Biochemist: The target is a bacterial Roadblock/LC7 domain-containing protein, and the site is a mostly helical surface mixing basic and hydrophobic side chains. How does a binder cover the greasy parts while satisfying the charges?

The target sequence: MFKKILQPLVEETEGGVGAILIGYDGIPIDQYVKPEGGLNLGLVAVELVSALKEVKKAVVLLNLGGLEEVSLKTQSFHILVRTLDENYFVALAINDRGNLGKARYLLSRDRIKILEALS

The starting minibinder, 70 residues: SMTLAELQAALEKELEELLELWQGYEDKARATGSPAAVAKVLRYKRTALDDFADYVAQSTGETIARLAAQ

In silico complex, binder last:
Amino acid sequence: MFKKILQPLVEETEGGVGAILIGYDGIPIDQYVKPEGGLNLGLVAVELVSALKEVKKAVVLLNLGGLEEVSLKTQSFHILVRTLDENYFVALAINDRGNLGKARYLLSRDRIKILEALS
Amino acid sequence: SMTLAELQAALEKELEELLELWQGYEDKARATGSPAAVAKVLRYKRTALDDFADYVAQSTGETIARLAAQ
Repeated sequence: MFKKILQPLVEETEGGVGAILIGYDGIPIDQYVKPEGGLNLGLVAVELVSALKEVKKAVVLLNLGGLEEVSLKTQSFHILVRTLDENYFVALAINDRGNLGKARYLLSRDRIKILEALS
Repeated sequence: SMTLAELQAALEKELEELLELWQGYEDKARATGSPAAVAKVLRYKRTALDDFADYVAQSTGETIARLAAQ
């Protein structure tokens, strides 16, 4: 169902490897991951959930407002996390030659489309 | 690879499509009669336009750097 949104997002993103829609409860909803991209994004997202929940909690406790975005740069990948609402986020993975600016833009462009599909 | 003129034309077309997309969301929100729905769409539109501007800047800079290296 959400692959109709996630697949174009990944394919239009320069260097896109995959995207996953997942709850802050750790339950994945759907994903599209390029087989040749060399990343188990489902596993990555599930492993990151508890850390992201702690960051989300911390920014609220510090009166910084709600968590909107987290960017993780590793030696091989950029993983851009965008909160959709209080319960869900999208993680978009980009290889080290990818265009982070386009990735951020495309996530912002598609945010309402994803939210409408969740409702 | 694109020339600067080709990149500019592609980005201008993409901006036009982005504005049309967000006009559609805005129209839909206004039709609900909910000021909160409209405010939410306008907030997300601002973020999308800001991110597009950053994308334009990055793409232009990368193209200039590539041409300078030739």

Structural biologist: It lays two helices against the site. Every structure and binding outcome here is computed, not measured. Substituted residues are always the binder's, and their partners the target's.

Biochemist: The opening round is Val41→Met/Glu62→His. In helix 2, Val41 rests on Ile112 and Glu62 grazes Asn99. Is predicted binding up, down or flat?

Structural biologist: Down. Met41 still meets Ile112, so its length buys no new partner, and His62 has no lasting contact. Either could be responsible.

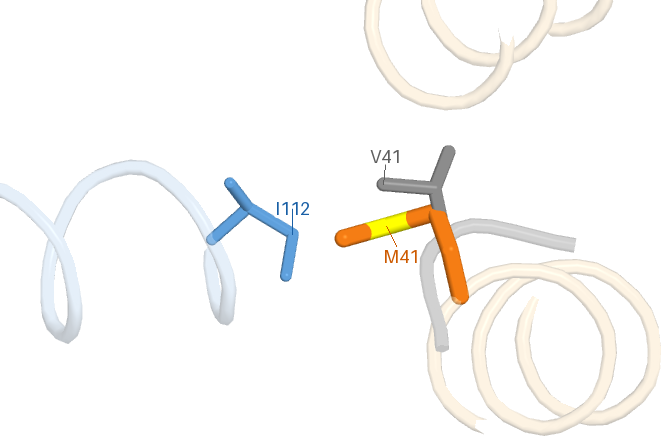
Val41→Met beside target Ile112, with the old side chain gray, the new one orange and the target blue. Throughout, dashed lines are the polar contacts of just the one model drawn; a bond that most other predictions lack is treated as absent in the text.

Biochemist: Leu18→Met/Leu21→Ser/Ala48→Ile/Phe52→Tyr. In helix 1, Leu18 packs against Tyr105 and Arg109, and Leu21 brushes Arg109. In helix 2, Ala48 meets Ser108 and Phe52 meets Tyr105. Is tighter binding predicted?

Structural biologist: No, about as tight. Ile48 adds Tyr105 and Arg109, and Tyr52 keeps Tyr105, but Met18 loosens and Ser21 lets go. Gains and losses may cancel.

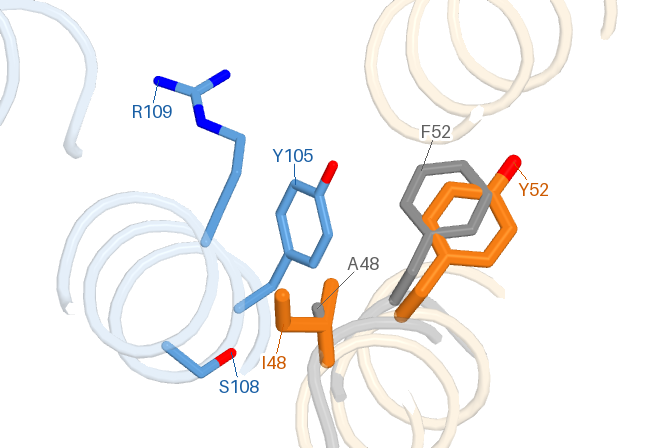
Ala48→Ile/Phe52→Tyr with target Tyr105, Ser108 and Arg109.

Biochemist: Leu18→Ile/Asp51→Ser/Phe52→Trp/Glu62→Gln. Asp51, in helix 2, salt-bridges Arg82 and Arg104 and hydrogen-bonds Ser108. True or false: this favors modelled binding.

Structural biologist: False; it strongly disfavors it, and no reliable complex emerges. Removing the carboxylate between the arginines is a plausible cause, though bulky Trp52 or the other changes could contribute.

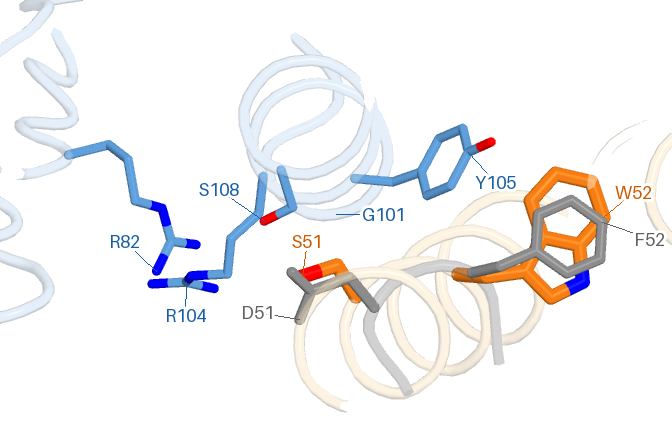
Asp51→Ser/Phe52→Trp near target Arg82, Arg104, Tyr105 and Ser108.

Biochemist: Leu18→Ile/Leu21→Phe/Lys28→Asn, all in helix 1, where Lys28 pairs with Glu116. Is that a predicted improvement?

Structural biologist: No, a regression. Phe21 reaches Ile112 and Lys113, but Ile18 loses Arg109 and the short, neutral Asn28 loses the salt bridge. Those losses probably outweigh the added packing.

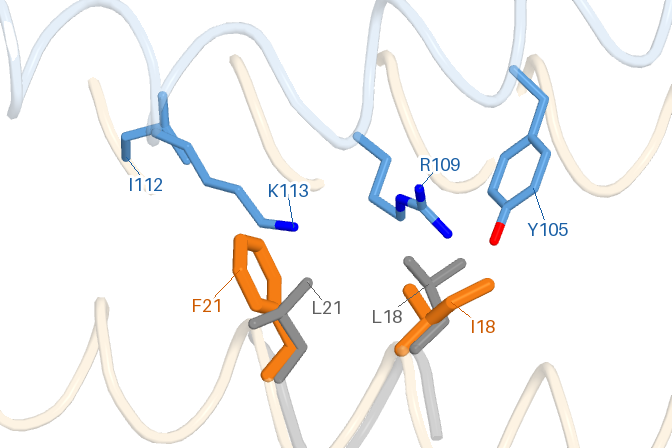
Leu18→Ile/Leu21→Phe with target Tyr105, Arg109, Ile112 and Lys113.

Biochemist: Leu21→Ala/Asp51→Glu trims a light Arg109 contact and lengthens the acid between the arginines. Which way does predicted binding go?

Structural biologist: Down. Glu51 keeps both arginines but approaches the target's Glu69, while binder Asp54 loses Arg104 and Ala21 makes no steady contact. The extra methylene may bring like charges too close.

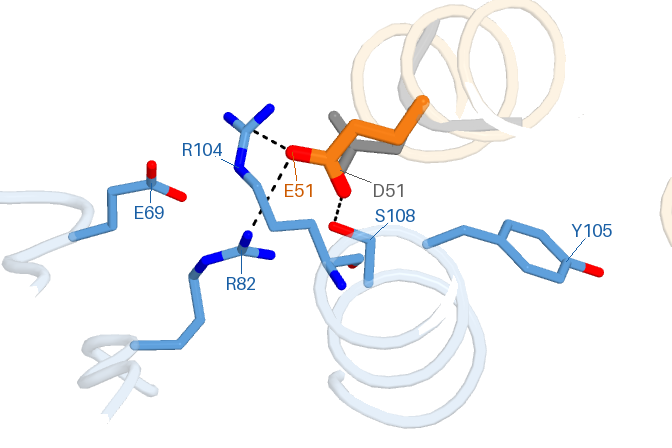
Asp51→Glu among target Glu69, Arg82 and Arg104.

Biochemist: Thr3→Ser/Ala10→Glu/Val56→Glu, in a loop, helix 1 and helix 2 respectively. None steadily touches the target. Is the variant expected to bind more tightly?

Structural biologist: Yes, more tightly, and it becomes the working design. The new residues make no steady contact either, so the interface doesn't explain it. Added negative charge might suit this basic site.

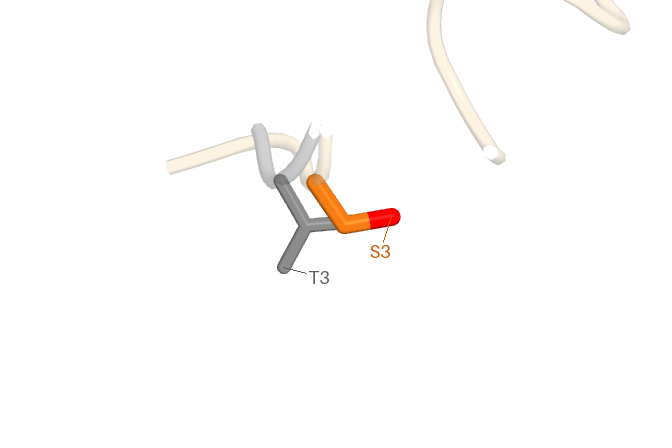
Thr3→Ser, with no target residue near enough to draw.

Biochemist: Asp51→Tyr/Tyr55→Ser. Asp51 holds the arginines, and Tyr55, a turn along, covers Gly101, Lys102 and Tyr105. True or false: the predictions favor this.

Structural biologist: False; predicted binding falls sharply, with no dependable placement. The pair removes both a charge partner and a broad aromatic surface, and either loss could matter.

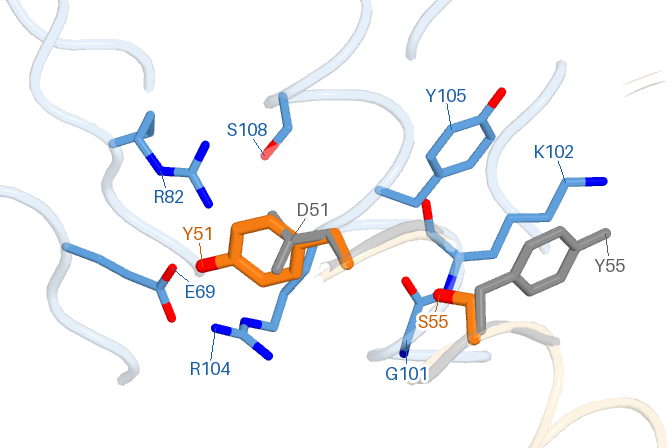
Asp51→Tyr/Tyr55→Ser laid onto the earlier design's pose, near target Arg82, Gly101, Arg104 and Tyr105.

Biochemist: Leu21→Phe/Arg43→Lys/Tyr44→Phe. Leu21 skims Arg109. In helix 2, Arg43 pairs with Glu68, and Tyr44 lies against Arg111, Ile112 and Leu115. Any computed improvement?

Structural biologist: No, neither better nor worse. Lys43 and Phe44 keep those partners, suggesting that the charge and the ring suffice. Phe21 spreads over Arg109, Ile112 and Lys113 without net benefit.

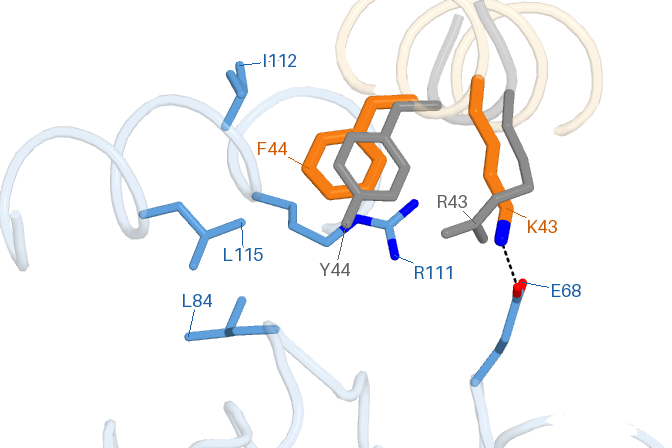
Arg43→Lys/Tyr44→Phe with target Glu68, Arg111, Ile112 and Leu115.

Biochemist: Leu18→Ala/Tyr25→Phe/Tyr55→Ala/Gln58→Leu. Leu18 and Tyr55 flank Tyr105, and Tyr25 in helix 1 touches Ile112. Gln58 in helix 2 hydrogen-bonds Asn99 and the Gly101 backbone. Up, down or flat in the prediction?

Structural biologist: Far down. Phe25 adds Lys113 and Glu116, but the alanines hardly reach their partners, and leucine's side chain cannot hydrogen-bond. Stripping the region around Gly101 and Tyr105 probably dominates.

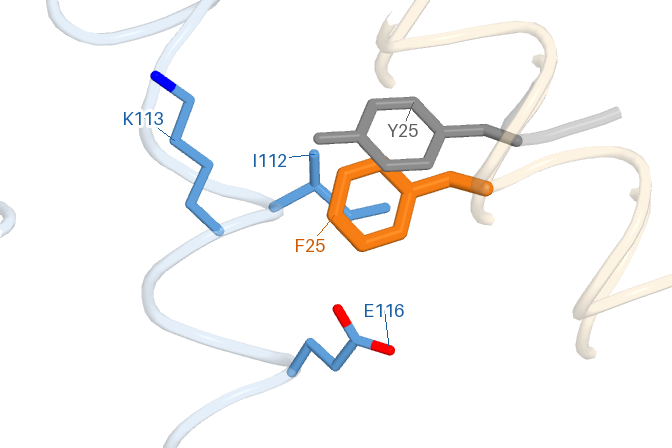
Tyr25→Phe with target Ile112, Lys113 and Glu116.

Biochemist: Leu18→Phe/Tyr44→Asp/Phe52→Ser/Asp54→Thr. Leu18 and Phe52 contact Tyr105, Tyr44 covers Ile112 and Leu115, and Asp54 in helix 2 pairs with Arg104. Is the modelled grip tighter than the working design's?

Structural biologist: No, much weaker, and the binder's position becomes uncertain. Replacing rings with small polar groups likely leaves hydrophobic surface uncovered, though no substitution is isolated.

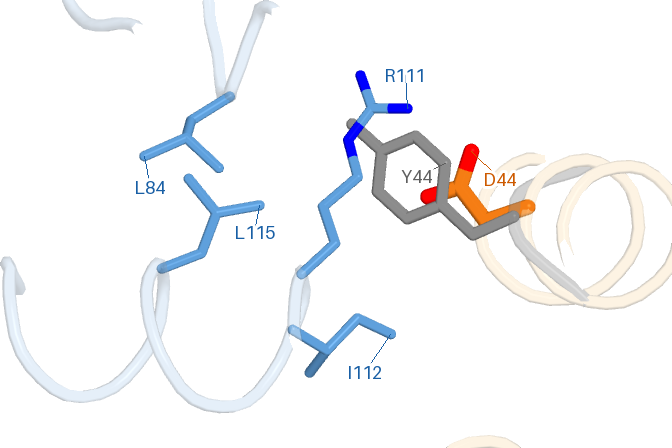
Tyr44→Asp laid onto the earlier design's pose, near target Arg111, Ile112 and Leu115.

Biochemist: Leu18→Thr/Tyr25→Asn/Asp51→His/Tyr55→Phe changes residues touching Tyr105, Ile112, the arginine pair and Gly101. True or false: predicted binding benefits.

Structural biologist: False; it suffers. Thr18 hydrogen-bonds Tyr105, Asn25 keeps Ile112, and Phe55 loses Gly101. His51 hydrogen-bonds Arg104 and Ser108, which may be poor compensation for the lost salt bridges.

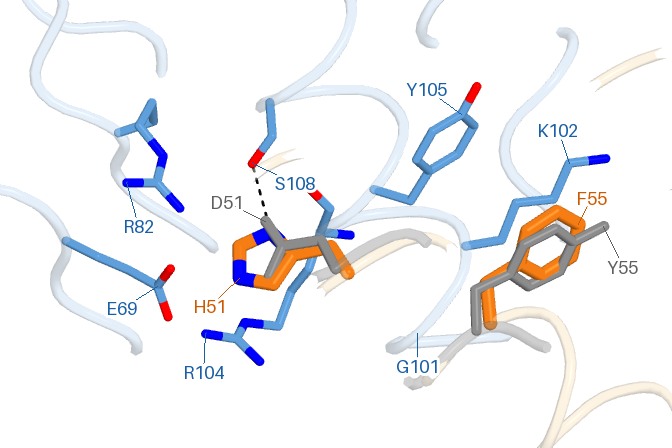
Asp51→His/Tyr55→Phe near target Arg82, Gly101, Arg104, Tyr105 and Ser108.

Biochemist: Glu14→Gln/Leu18→Ile. Glu14, in helix 1, hydrogen-bonds and leans on Tyr105, beside Leu18. Does modelled binding improve?

Structural biologist: No, it regresses badly. Ile18 retains Tyr105 and Arg109, while Gln14 only grazes Tyr105. The lost hydrogen bond, the lost charge or isoleucine's branching could each contribute.

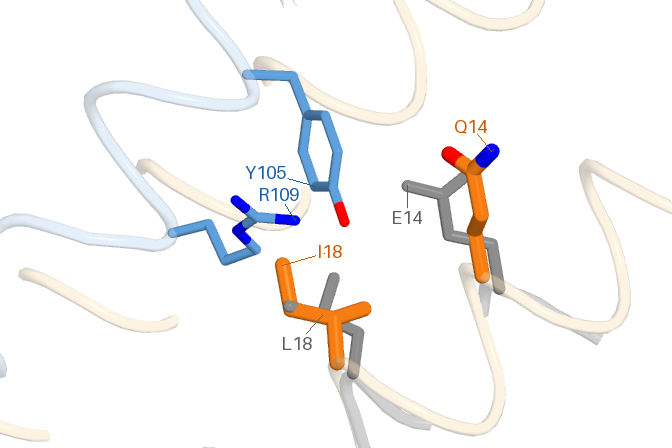
Glu14→Gln/Leu18→Ile with target Tyr105 and Arg109.

Biochemist: Ala5→Glu/Asp27→Glu in helix 1, together with Arg43→Lys/Thr63→Val in helix 2. Only Arg43 has a steady partner, Glu68. Where does predicted binding move?

Structural biologist: Up, so this is now the working design. Lys43 keeps Glu68 and the others stay clear, leaving the gain unexplained by contacts. Better helix stability or overall charge is possible.

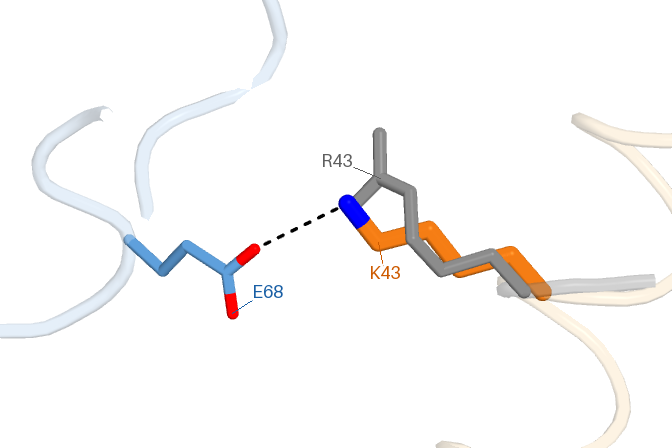
Arg43→Lys beside target Glu68.

Biochemist: Leu18→Met/Gln58→Arg. Leu18 sits on Tyr105 and Arg109, and Gln58 bonds to Asn99 and Gly101. Is binding expected to tighten?

Structural biologist: No, it weakens greatly. Met18 keeps only Tyr105. Arg58 forfeits the hydrogen bonds and brings positive charge near Arg104, which binder Asp54 releases. Since Met18 appeared in a neutral round, I suspect Arg58.

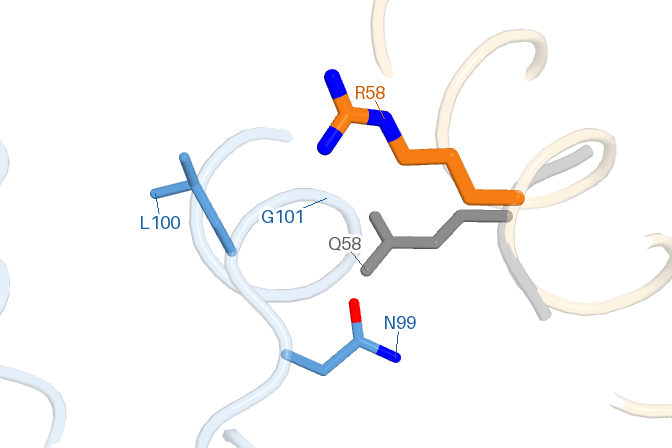
Gln58→Arg near target Asn99, Leu100 and Gly101.

Biochemist: Trp22→Tyr/Ala53→Arg. Trp22 in helix 1 packs against Ile112, while Ala53 in helix 2 has no steady partner. True or false: this favors computed binding.

Structural biologist: True, and both carry forward. Tyr22 keeps Ile112 and hydrogen-bonds the backbone of Ser108 and Arg109. Its hydroxyl is the likely help, although Arg53, still without a partner, could act indirectly.

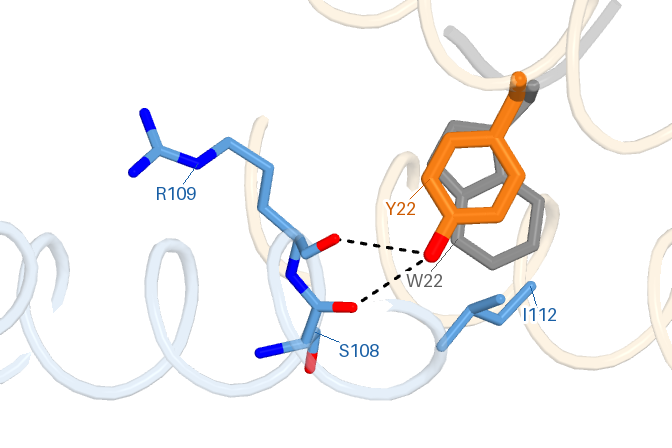
Trp22→Tyr with target Ser108, Arg109 and Ile112.

Biochemist: Glu14→Val/Tyr44→Val/Tyr55→Phe. Glu14 now only brushes Lys102 and Tyr105, Tyr44 spans Arg111, Ile112 and Leu115, and Tyr55 covers Gly101, Lys102 and Tyr105. A predicted improvement?

Structural biologist: No, a large regression. Val14 packs against Tyr105 and Phe55 keeps its partners, but Val44 misses Leu115 and binder Val41 loses Ile112. Shrinking position 44 probably hurts, and losing Glu14's charge may too.

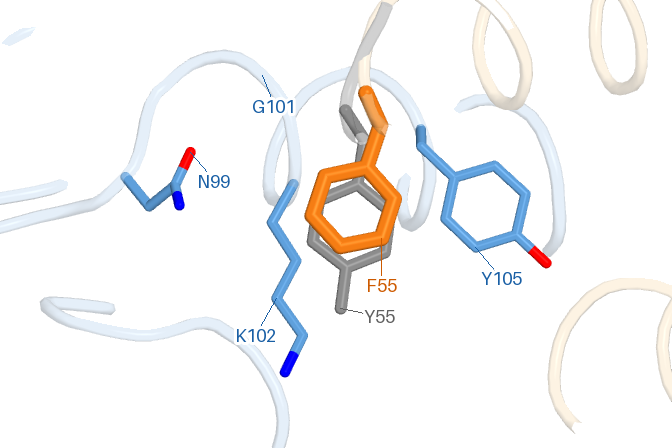
Tyr55→Phe near target Asn99, Gly101, Lys102 and Tyr105.

Biochemist: Which design is best overall?

Structural biologist: The one combining Thr3→Ser/Ala10→Glu/Val56→Glu, Ala5→Glu/Asp27→Glu/Arg43→Lys/Thr63→Val and Trp22→Tyr/Ala53→Arg. It is predicted to bind far better than the start, with a confidently modelled interface.

Its sequence: SMSLEELQAELEKELEELLELYQGYEEKARATGSPAAVAKVLKYKRTALDDFRDYEAQSTGEVIARLAAQ

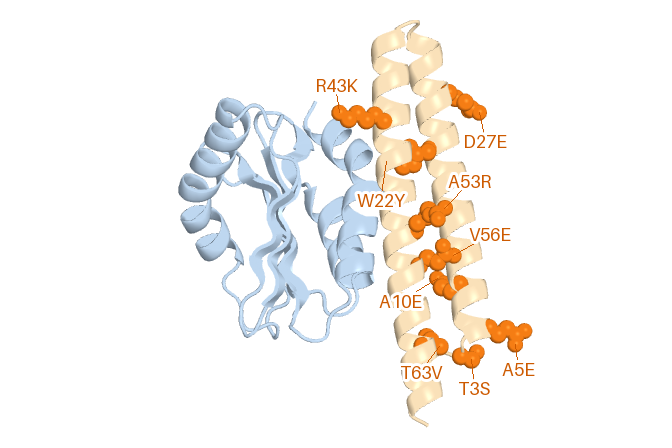
The final complex, target pale blue and binder pale orange, with side chains that differ from the start as orange spheres.

Biochemist: So what does this target want from a binder?

Structural biologist: The predictions favor hydrophobic cover for its Tyr105, from binder Leu18, Phe52 and Tyr55, and for its Ile112, from Tyr22, Tyr25, Val41 and a ring at 44 that also reaches Leu115. They favor precisely placed polar groups too: Asp51 at target Arg82 and Ser108, Gln58 at Asn99 and Gly101, Lys28 at Glu116, and Tyr22's hydroxyl at the backbone. Keep binder Glu14, and consider glutamates outside the interface.

Avoid shrinking the rings at binder positions 44 and 55, lengthening or neutralizing Asp51, and placing positive charge near target Arg104. Because the substitutions came in groups, these preferences remain inferences.